Student: The target is a bacterial Fe2OG dioxygenase domain-containing protein: MKAEWQNNYLFNTCFYPQVFQAEECTQIIELQGKTKKSGLCGKAEPLDSIRNSISTYLPIDETTQWIYNRLYPLVQYLNDNFYHFKIEGLASGQVIEYGQGGHYDWHVDMGLGESSARKLSIVVFLSDRSSYQGGTLKLITGLRMEEDVPQEQGTVIFFPSYMLHRVEPVTQGVRHTLVIWAYGPCFS

The starting minibinder is: MKSTSTVKMRSGKKYKITVDIEKDEDDGSYDVEIKIEDEDGNEVEPNSLLSVDVGFHDDKPFYFINYR

Predicted complex (target, then binder):
């Protein structure tokens, strides 16, 4: 096996604190309402044992471009220096709301069909951590370690889209995140 | 700013990782403090099994938690 084929970051989460200010996080949450009014609406996810949340698409347009412009250089830097995936760009994101009882059981973001192109998952924590209870994002690293990520408002985390993760139930308050995927061609 | 994560290792042992990054107002450099604590609150040294890498890009700090 060649040394240049080795990569120690393929099961690691990158933590970027303070990428967004509290006011910016509020603005992103408020775009959820504008998207619903424009008819570009998300819908409540079905209430089931695996996932309970409400998601709203955040299209790439003149009102959202500043969000994508903030994130894309970070994706490029992290990919160029650590992950080395083939990435073509960022897909339109989703603002995800977890109310009381909201959760998402163990899953991976890289799936079938359209989801198969996902390489890096990007999670922006929009809510003040003190405004809700529960809702811990937990990941399984490649060595079967459990990682509870920091969730301070304005923090952005990055992880390969094949990493297993869950959102523990929200027990009080409302947890908002913005989720975006960096996408690209199939592994080759 | 102070970020806190927890990790449960394959052995079942749990650690709390605190990364505190503060910008020095006088020269614009960053002061980075990393603390790893066991379940009893005792500070433990970084090692090949558990450590933290901190980096900077465009005057923005980021970090990875490394473990094996």
């Amino acid at each position: 096996m060649k040394a240049e084929w080795q990569n120690n970051y393929l099961f690691n989460t990158c933590f970027y604190p303070q990428v967004f200010q509290a006011e910016e996080c509020t603005q992103i949450i408020e775009l959820q309402g504008k998207t619903k009014k424009s008819g570009l609406c998300g819908k409540a996810e079905p209430l089931d044992s695996i996932r309970n949340s409400i998601s709203t698409y955040l299209p790439i347009d003149e009102t959202t471009q500043w969000i994508y412009n903030r994130l894309y250089p970070l994706v490029q830097y992290l990919n160029d220096n650590f992950y080395h995936f083939k990435i073509e760009g960022l897909a339109s994101g989703q603002v995800i709301e977890y109310g009381q009882g909201g959760h998402y059981d163990w899953h991976v973001d890289m799936g079938l069909g359209e989801s198969s192109a996902r390489k890096l998952s990007i999670v922006v924590f929009l809510s003040d951590r003190s405004s809700y209870q529960g809702g811990t994002l937990k990941l399984i690293t490649g060595l079967r370690m459990e990682e509870d990520v920091p969730q301070e408002q304005g923090t952005v985390i990055f992880f390969p889209s094949y990493m297993l993760h869950r959102v523990e139930p929200v027990t009080q308050g409302v947890r908002h995140t913005l989720v975006i995927w960096a996408y690209g061609p199939c592994f080759s | 700013m102070k970020s806190t994560s927890t990790v449960k290792m394959r052995s079942g042992k749990k650690y709390k990782i605190t990364v505190d990054i503060e910008k020095d107002e006088d020269d614009g450099s960053y002061d980075v403090e990393i603390k790893i604590e066991d379940e009893d609150g005792n500070e433990v040294e970084p090692n090949s099994l558990l450590s933290v890498d901190v980096g900077f890009h465009d005057d923005k700090p980021f970090y990875f938690i490394n473990y094996r």

All structures and effects on binding here come from computation, not experiment.

Take binder mutations K8→E, F62→N and F64→E. K8 pairs backbones with target E146, F62 packs against target C14, Y16, Y77, L78 and F82, and F64 against target Y9, N12, T13, C14, F82 and Y83. Is this a predicted gain in binding?

Tutor: No, a large predicted loss, with no reliable pose. Polar replacements probably suit that largely hydrophobic surface poorly.

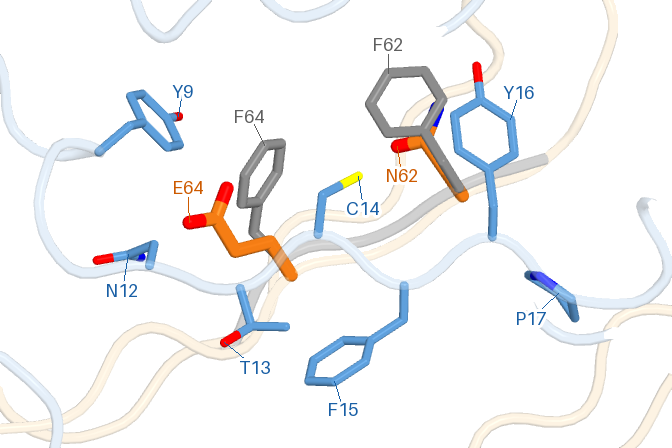
F64→E and F62→N laid onto the earlier pose near target Y9, C14 and Y16, with old side chains gray, new ones orange and target residues blue. Only one of the repeated predictions is pictured each time, with dashes for its possible hydrogen bonds; some don't hold up in repeat predictions, and the text doesn't count them.

Student: Is P61→M, Y63→L and F64→K predicted to bind better? P61 grazes target Y16 and P17, Y63 pairs backbones with target F15, and F64 covers the patch around target C14.

Tutor: No, far worse, again without a trustworthy pose. A charge replacing F64 is a plausible cause, though not isolated.

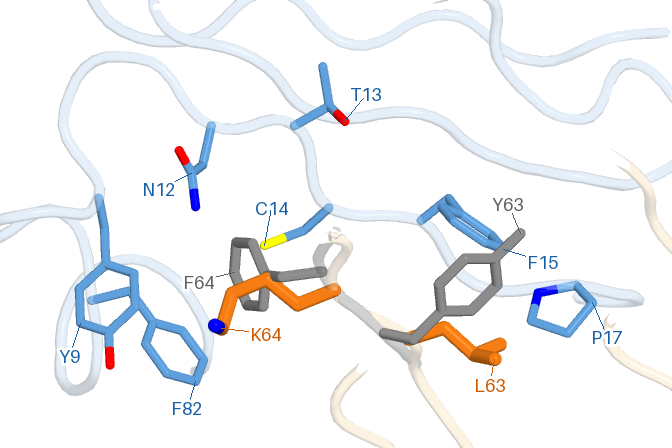
F64→K and Y63→L near target C14, F15 and F82.

Student: Would T4→A, V7→I and P61→H be an upgrade? All make glancing contacts: T4 near target P150, V7 near target E146, P61 near target P17.

Tutor: No, a predicted downgrade. I7 now packs against target M145 and H61 against P17, so the contacts don't explain the loss.

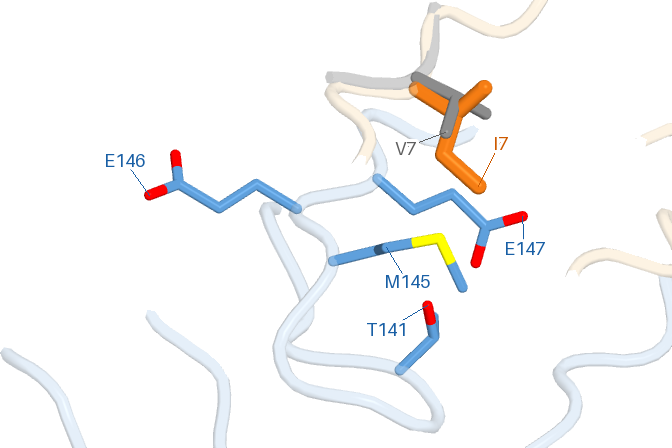
V7→I near target M145, E146 and E147.

Student: Does F62→A alone gain binding? That ring sits among target C14, Y16, Y77, L78 and F82.

Tutor: No, the predicted loss is large. Of those, alanine reaches only Y16, probably leaving a hydrophobic pocket unfilled.

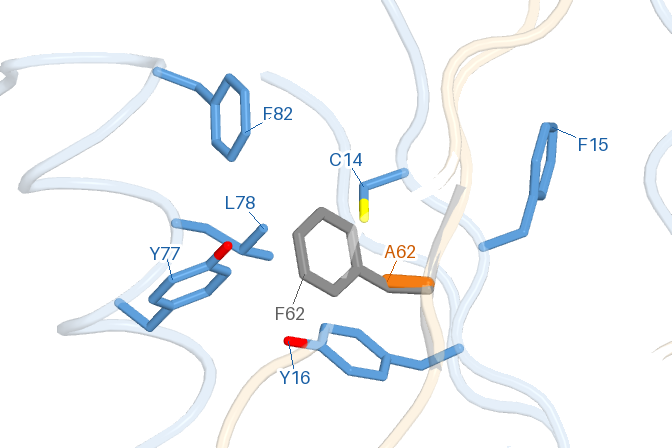
F62→A among target C14, Y16, Y77, L78 and F82.

Student: Is K8→R the better binder? K8 lies against target E146 and hydrogen-bonds to its backbone.

Tutor: No, predicted comparable. Arginine loses the packing but keeps the backbone bond, which may matter more.

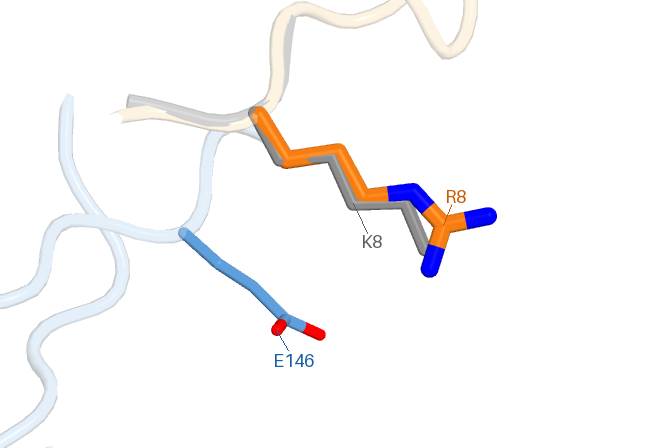
K8→R beside target E146.

Student: Suppose we swap in D53→E, where D53 hydrogen-bonds to target Y9. An upgrade?

Tutor: Yes, a predicted upgrade, and it becomes the template. E53 keeps the bond and also packs against Y9, probably thanks to its extra methylene, although binder F64 loses contact with target Y83.

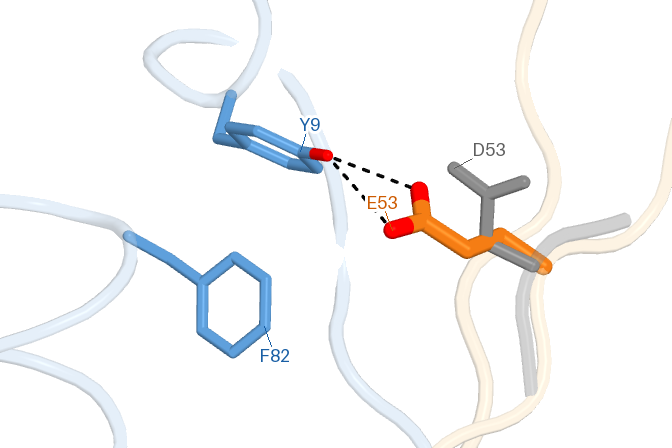
D53→E near target Y9 and F82.

Student: Should T6→H count as a gain? T6 hydrogen-bonds to target D148 through both backbone and side chain.

Tutor: No, it is predicted neutral. Histidine keeps the backbone pairing and trades the other bond for packing, apparently an even exchange.

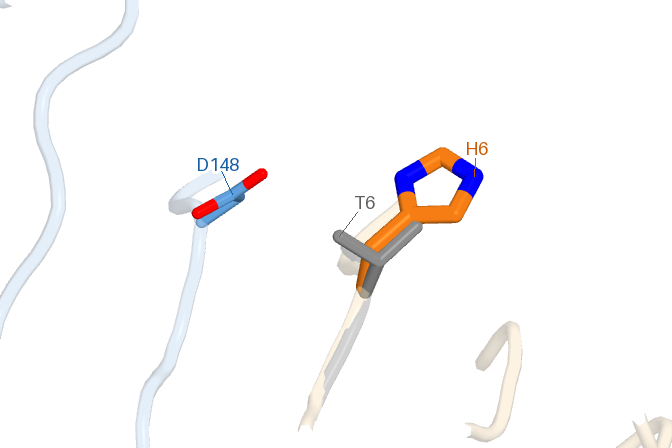
T6→H beside target D148.

Student: Does E53→N, F62→V and Y63→F make a better binder? E53 holds target Y9, F62 fills the pocket, and Y63 lies on target F15.

Tutor: No, it is predicted far worse, and no dependable pose emerges. Valine may be too small for the pocket, like alanine, but the other mutations could contribute.

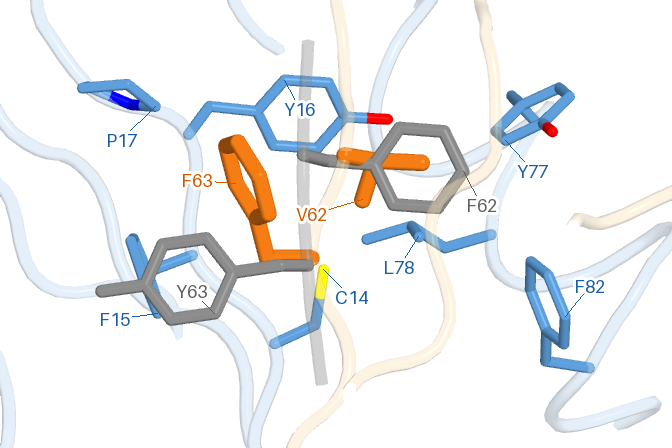
F62→V and Y63→F near target F15, Y16, Y77 and F82.

Student: Would S5→T, K8→I and H57→F be an upgrade? S5 brushes target D148 to P150, K8 pairs with target E146, and H57 rests on target Y77.

Tutor: No, more of a wash in the prediction, so the template stays. I8 keeps the pairing. F57 packs against target Y16, P73, L74 and Y77 and makes a backbone hydrogen bond to Y16, while binder T6 loses its side-chain bond to D148. Gains and losses may cancel.

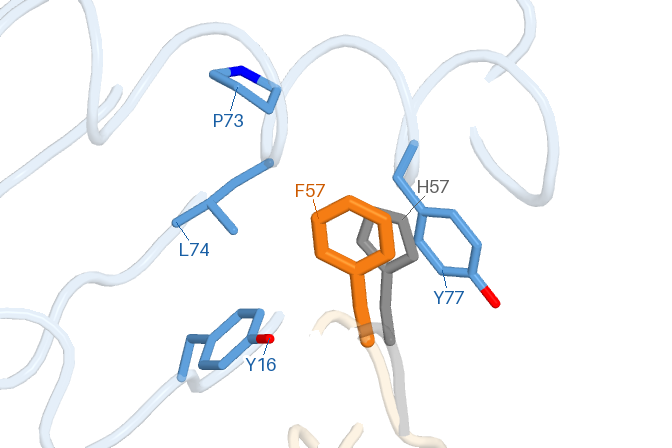
H57→F among target Y16, P73, L74 and Y77.

Student: Do V7→N, Y63→I and F64→Y gain binding? V7 skims target E146 and E147, Y63 pairs with target F15, and F64 sits against target Y9, C14 and F82.

Tutor: No, they bring a large predicted loss and no credible pose. Perhaps the site around F64 cannot accommodate a hydroxyl, but no mutation is isolated.

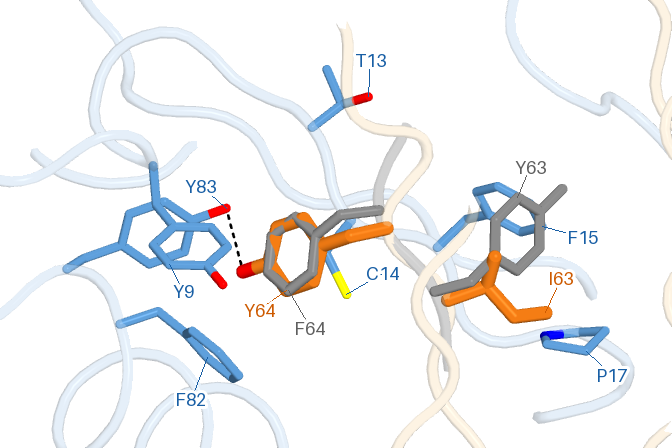
F64→Y and Y63→I near target Y9, C14, F15 and F82.

Student: Is E53→Q, F62→L and Y63→V predicted better? The old residues contact target Y9, the pocket and target F15, respectively.

Tutor: No, comparable. Q53 still bonds to Y9, without the packing, L62 reaches the same pocket residues as phenylalanine, and V63 keeps the pairing with F15. This suggests that 62 needs hydrophobic bulk more than a ring, and that 63 can do without one too.

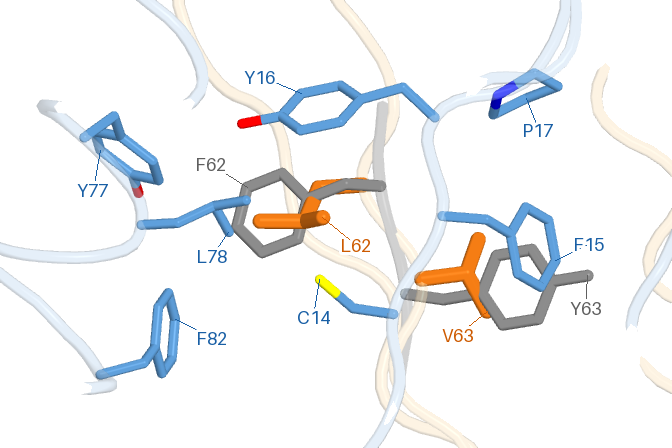
F62→L and Y63→V near target F15, Y16, Y77 and F82.

Student: Suppose we try M1→Y, S5→W and H57→M. M1 lies against target Q18 and E152, S5 just reaches target P150, and H57 touches target Y77. An upgrade?

Tutor: No, a steep predicted downgrade. Y1 adds target P17, W5 packs against P150, and M57 spreads across Y16, P73, L74 and Y77. However, binder T6 loses its hydrogen bonds to D148, so the bulky rings may disturb the first strand's pairing.

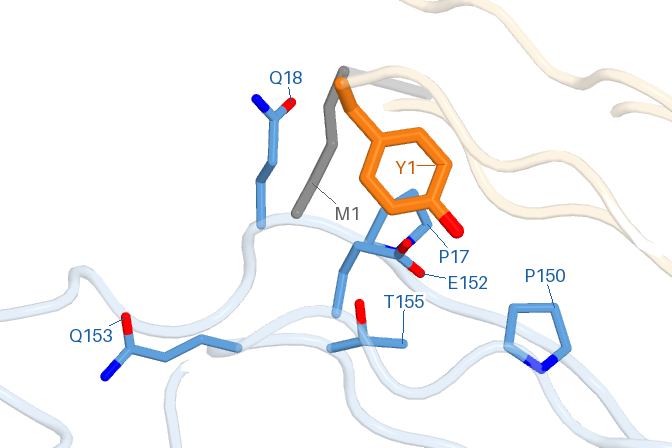
M1→Y near target P17, Q18 and E152.

Student: Should V7→I, K8→F and M9→E count as a gain? V7 grazes target E147, K8 pairs with target E146, and M9 packs against target M145.

Tutor: No, predicted binding falls sharply and the pose shifts. I7 has no stable contact, F8 loses E146, and E9 takes a backbone bond to D148 while T6 loses its own. The strand seems to slip out of register.

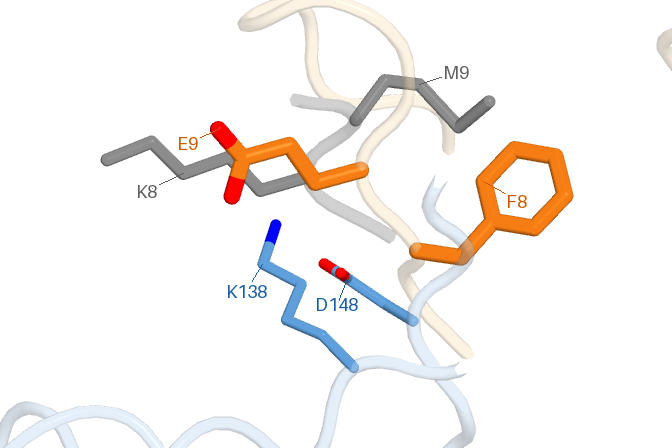
K8→F and M9→E near target K138 and D148, with the old binder laid onto the new pose.

Student: Is K8→N, I21→E and Y63→S the better binder? K8 pairs with target E146, I21 lightly touches target P17, and Y63 lies along target F15.

Tutor: No, predicted far worse. Both backbone pairings survive and E21 packs against P17, but binder F64 and I65 lose contacts with target N12. Serine may support its strand poorly, or glutamate may unsettle the binder's fold.

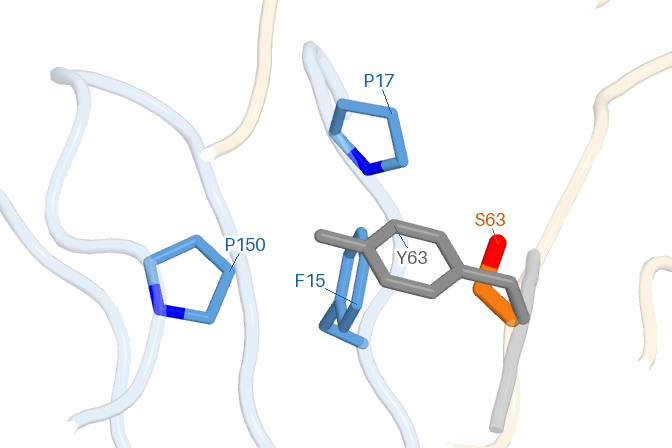
Y63→S near target F15, P17 and P150.

Student: Would K2→D, E53→D and Y63→F be an upgrade? K2 is just within reach of target E152, E53 holds target Y9, and Y63 pairs with target F15.

Tutor: No, a predicted downgrade. F63 keeps tyrosine's contacts, but D53 gives up the packing on Y9, undoing the earlier gain. D2 also puts a negative charge near E152, which may hurt.

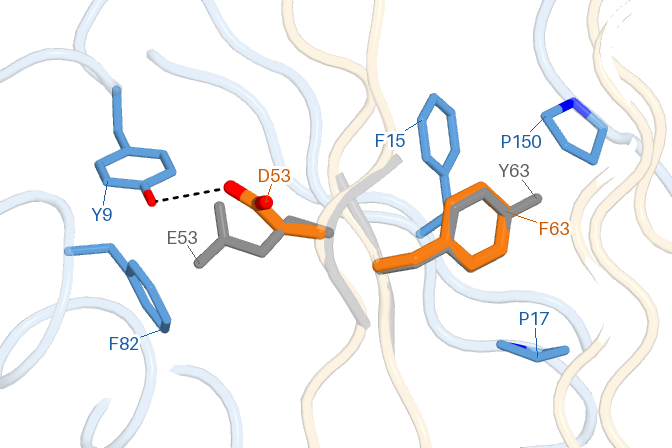
Y63→F and E53→D near target Y9, F15 and P17.

Student: Do T6→K, K8→I and H57→F gain binding? T6 bonds to target D148, K8 pairs with target E146, and H57 rests on target Y77.

Tutor: Yes, a predicted gain, making this the template. K6 and I8 keep their backbone pairings and pack against D148 and E146. F57 covers target P73, L74 and Y77, with a backbone bond to Y16. K8→I and H57→F were neutral alongside S5→T, so lysine near acidic D148 may tip the balance, though T6→K is never tested alone.

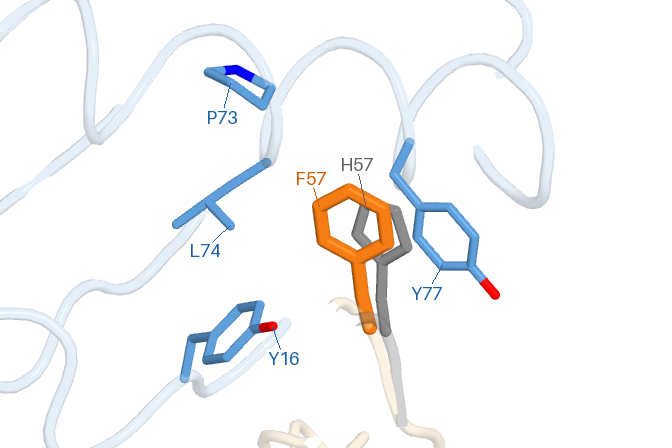
H57→F against target Y16, P73, L74 and Y77.

Student: Which candidate is best overall?

Tutor: That one, carrying T6→K, K8→I, D53→E and H57→F. It has a confidently modelled interface and is predicted to bind far better than the start: MKSTSKVIMRSGKKYKITVDIEKDEDDGSYDVEIKIEDEDGNEVEPNSLLSVEVGFFDDKPFYFINYR

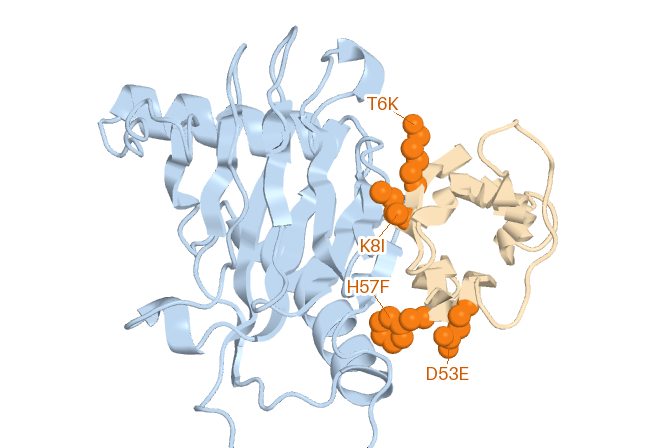
The final complex, with the target pale blue, the binder pale orange and side chains that differ from the start as orange spheres.

Student: So what does this target want from a binder?

Tutor: The predictions favor two paired strands: binder positions 6 and 8 along target D148 and E146, and binder 63 along target F15. Side chains there can vary, with lysine, isoleucine and tyrosine in the best design.

Binder 62 needs a large hydrophobic residue, phenylalanine or perhaps leucine, for the pocket lined by target C14, Y16, Y77, L78 and F82. Binder 64 is best left as phenylalanine, since every candidate changing it fares far worse, though always with other mutations. Glutamate is favored over aspartate at 53, against target Y9, and phenylalanine at 57 suits target P73, L74 and Y77 in the best combination.

Avoid small or polar residues at 62, charges at 64, and mutations that pull the first strand out of register. Extra contacts alone do not ensure better predicted binding.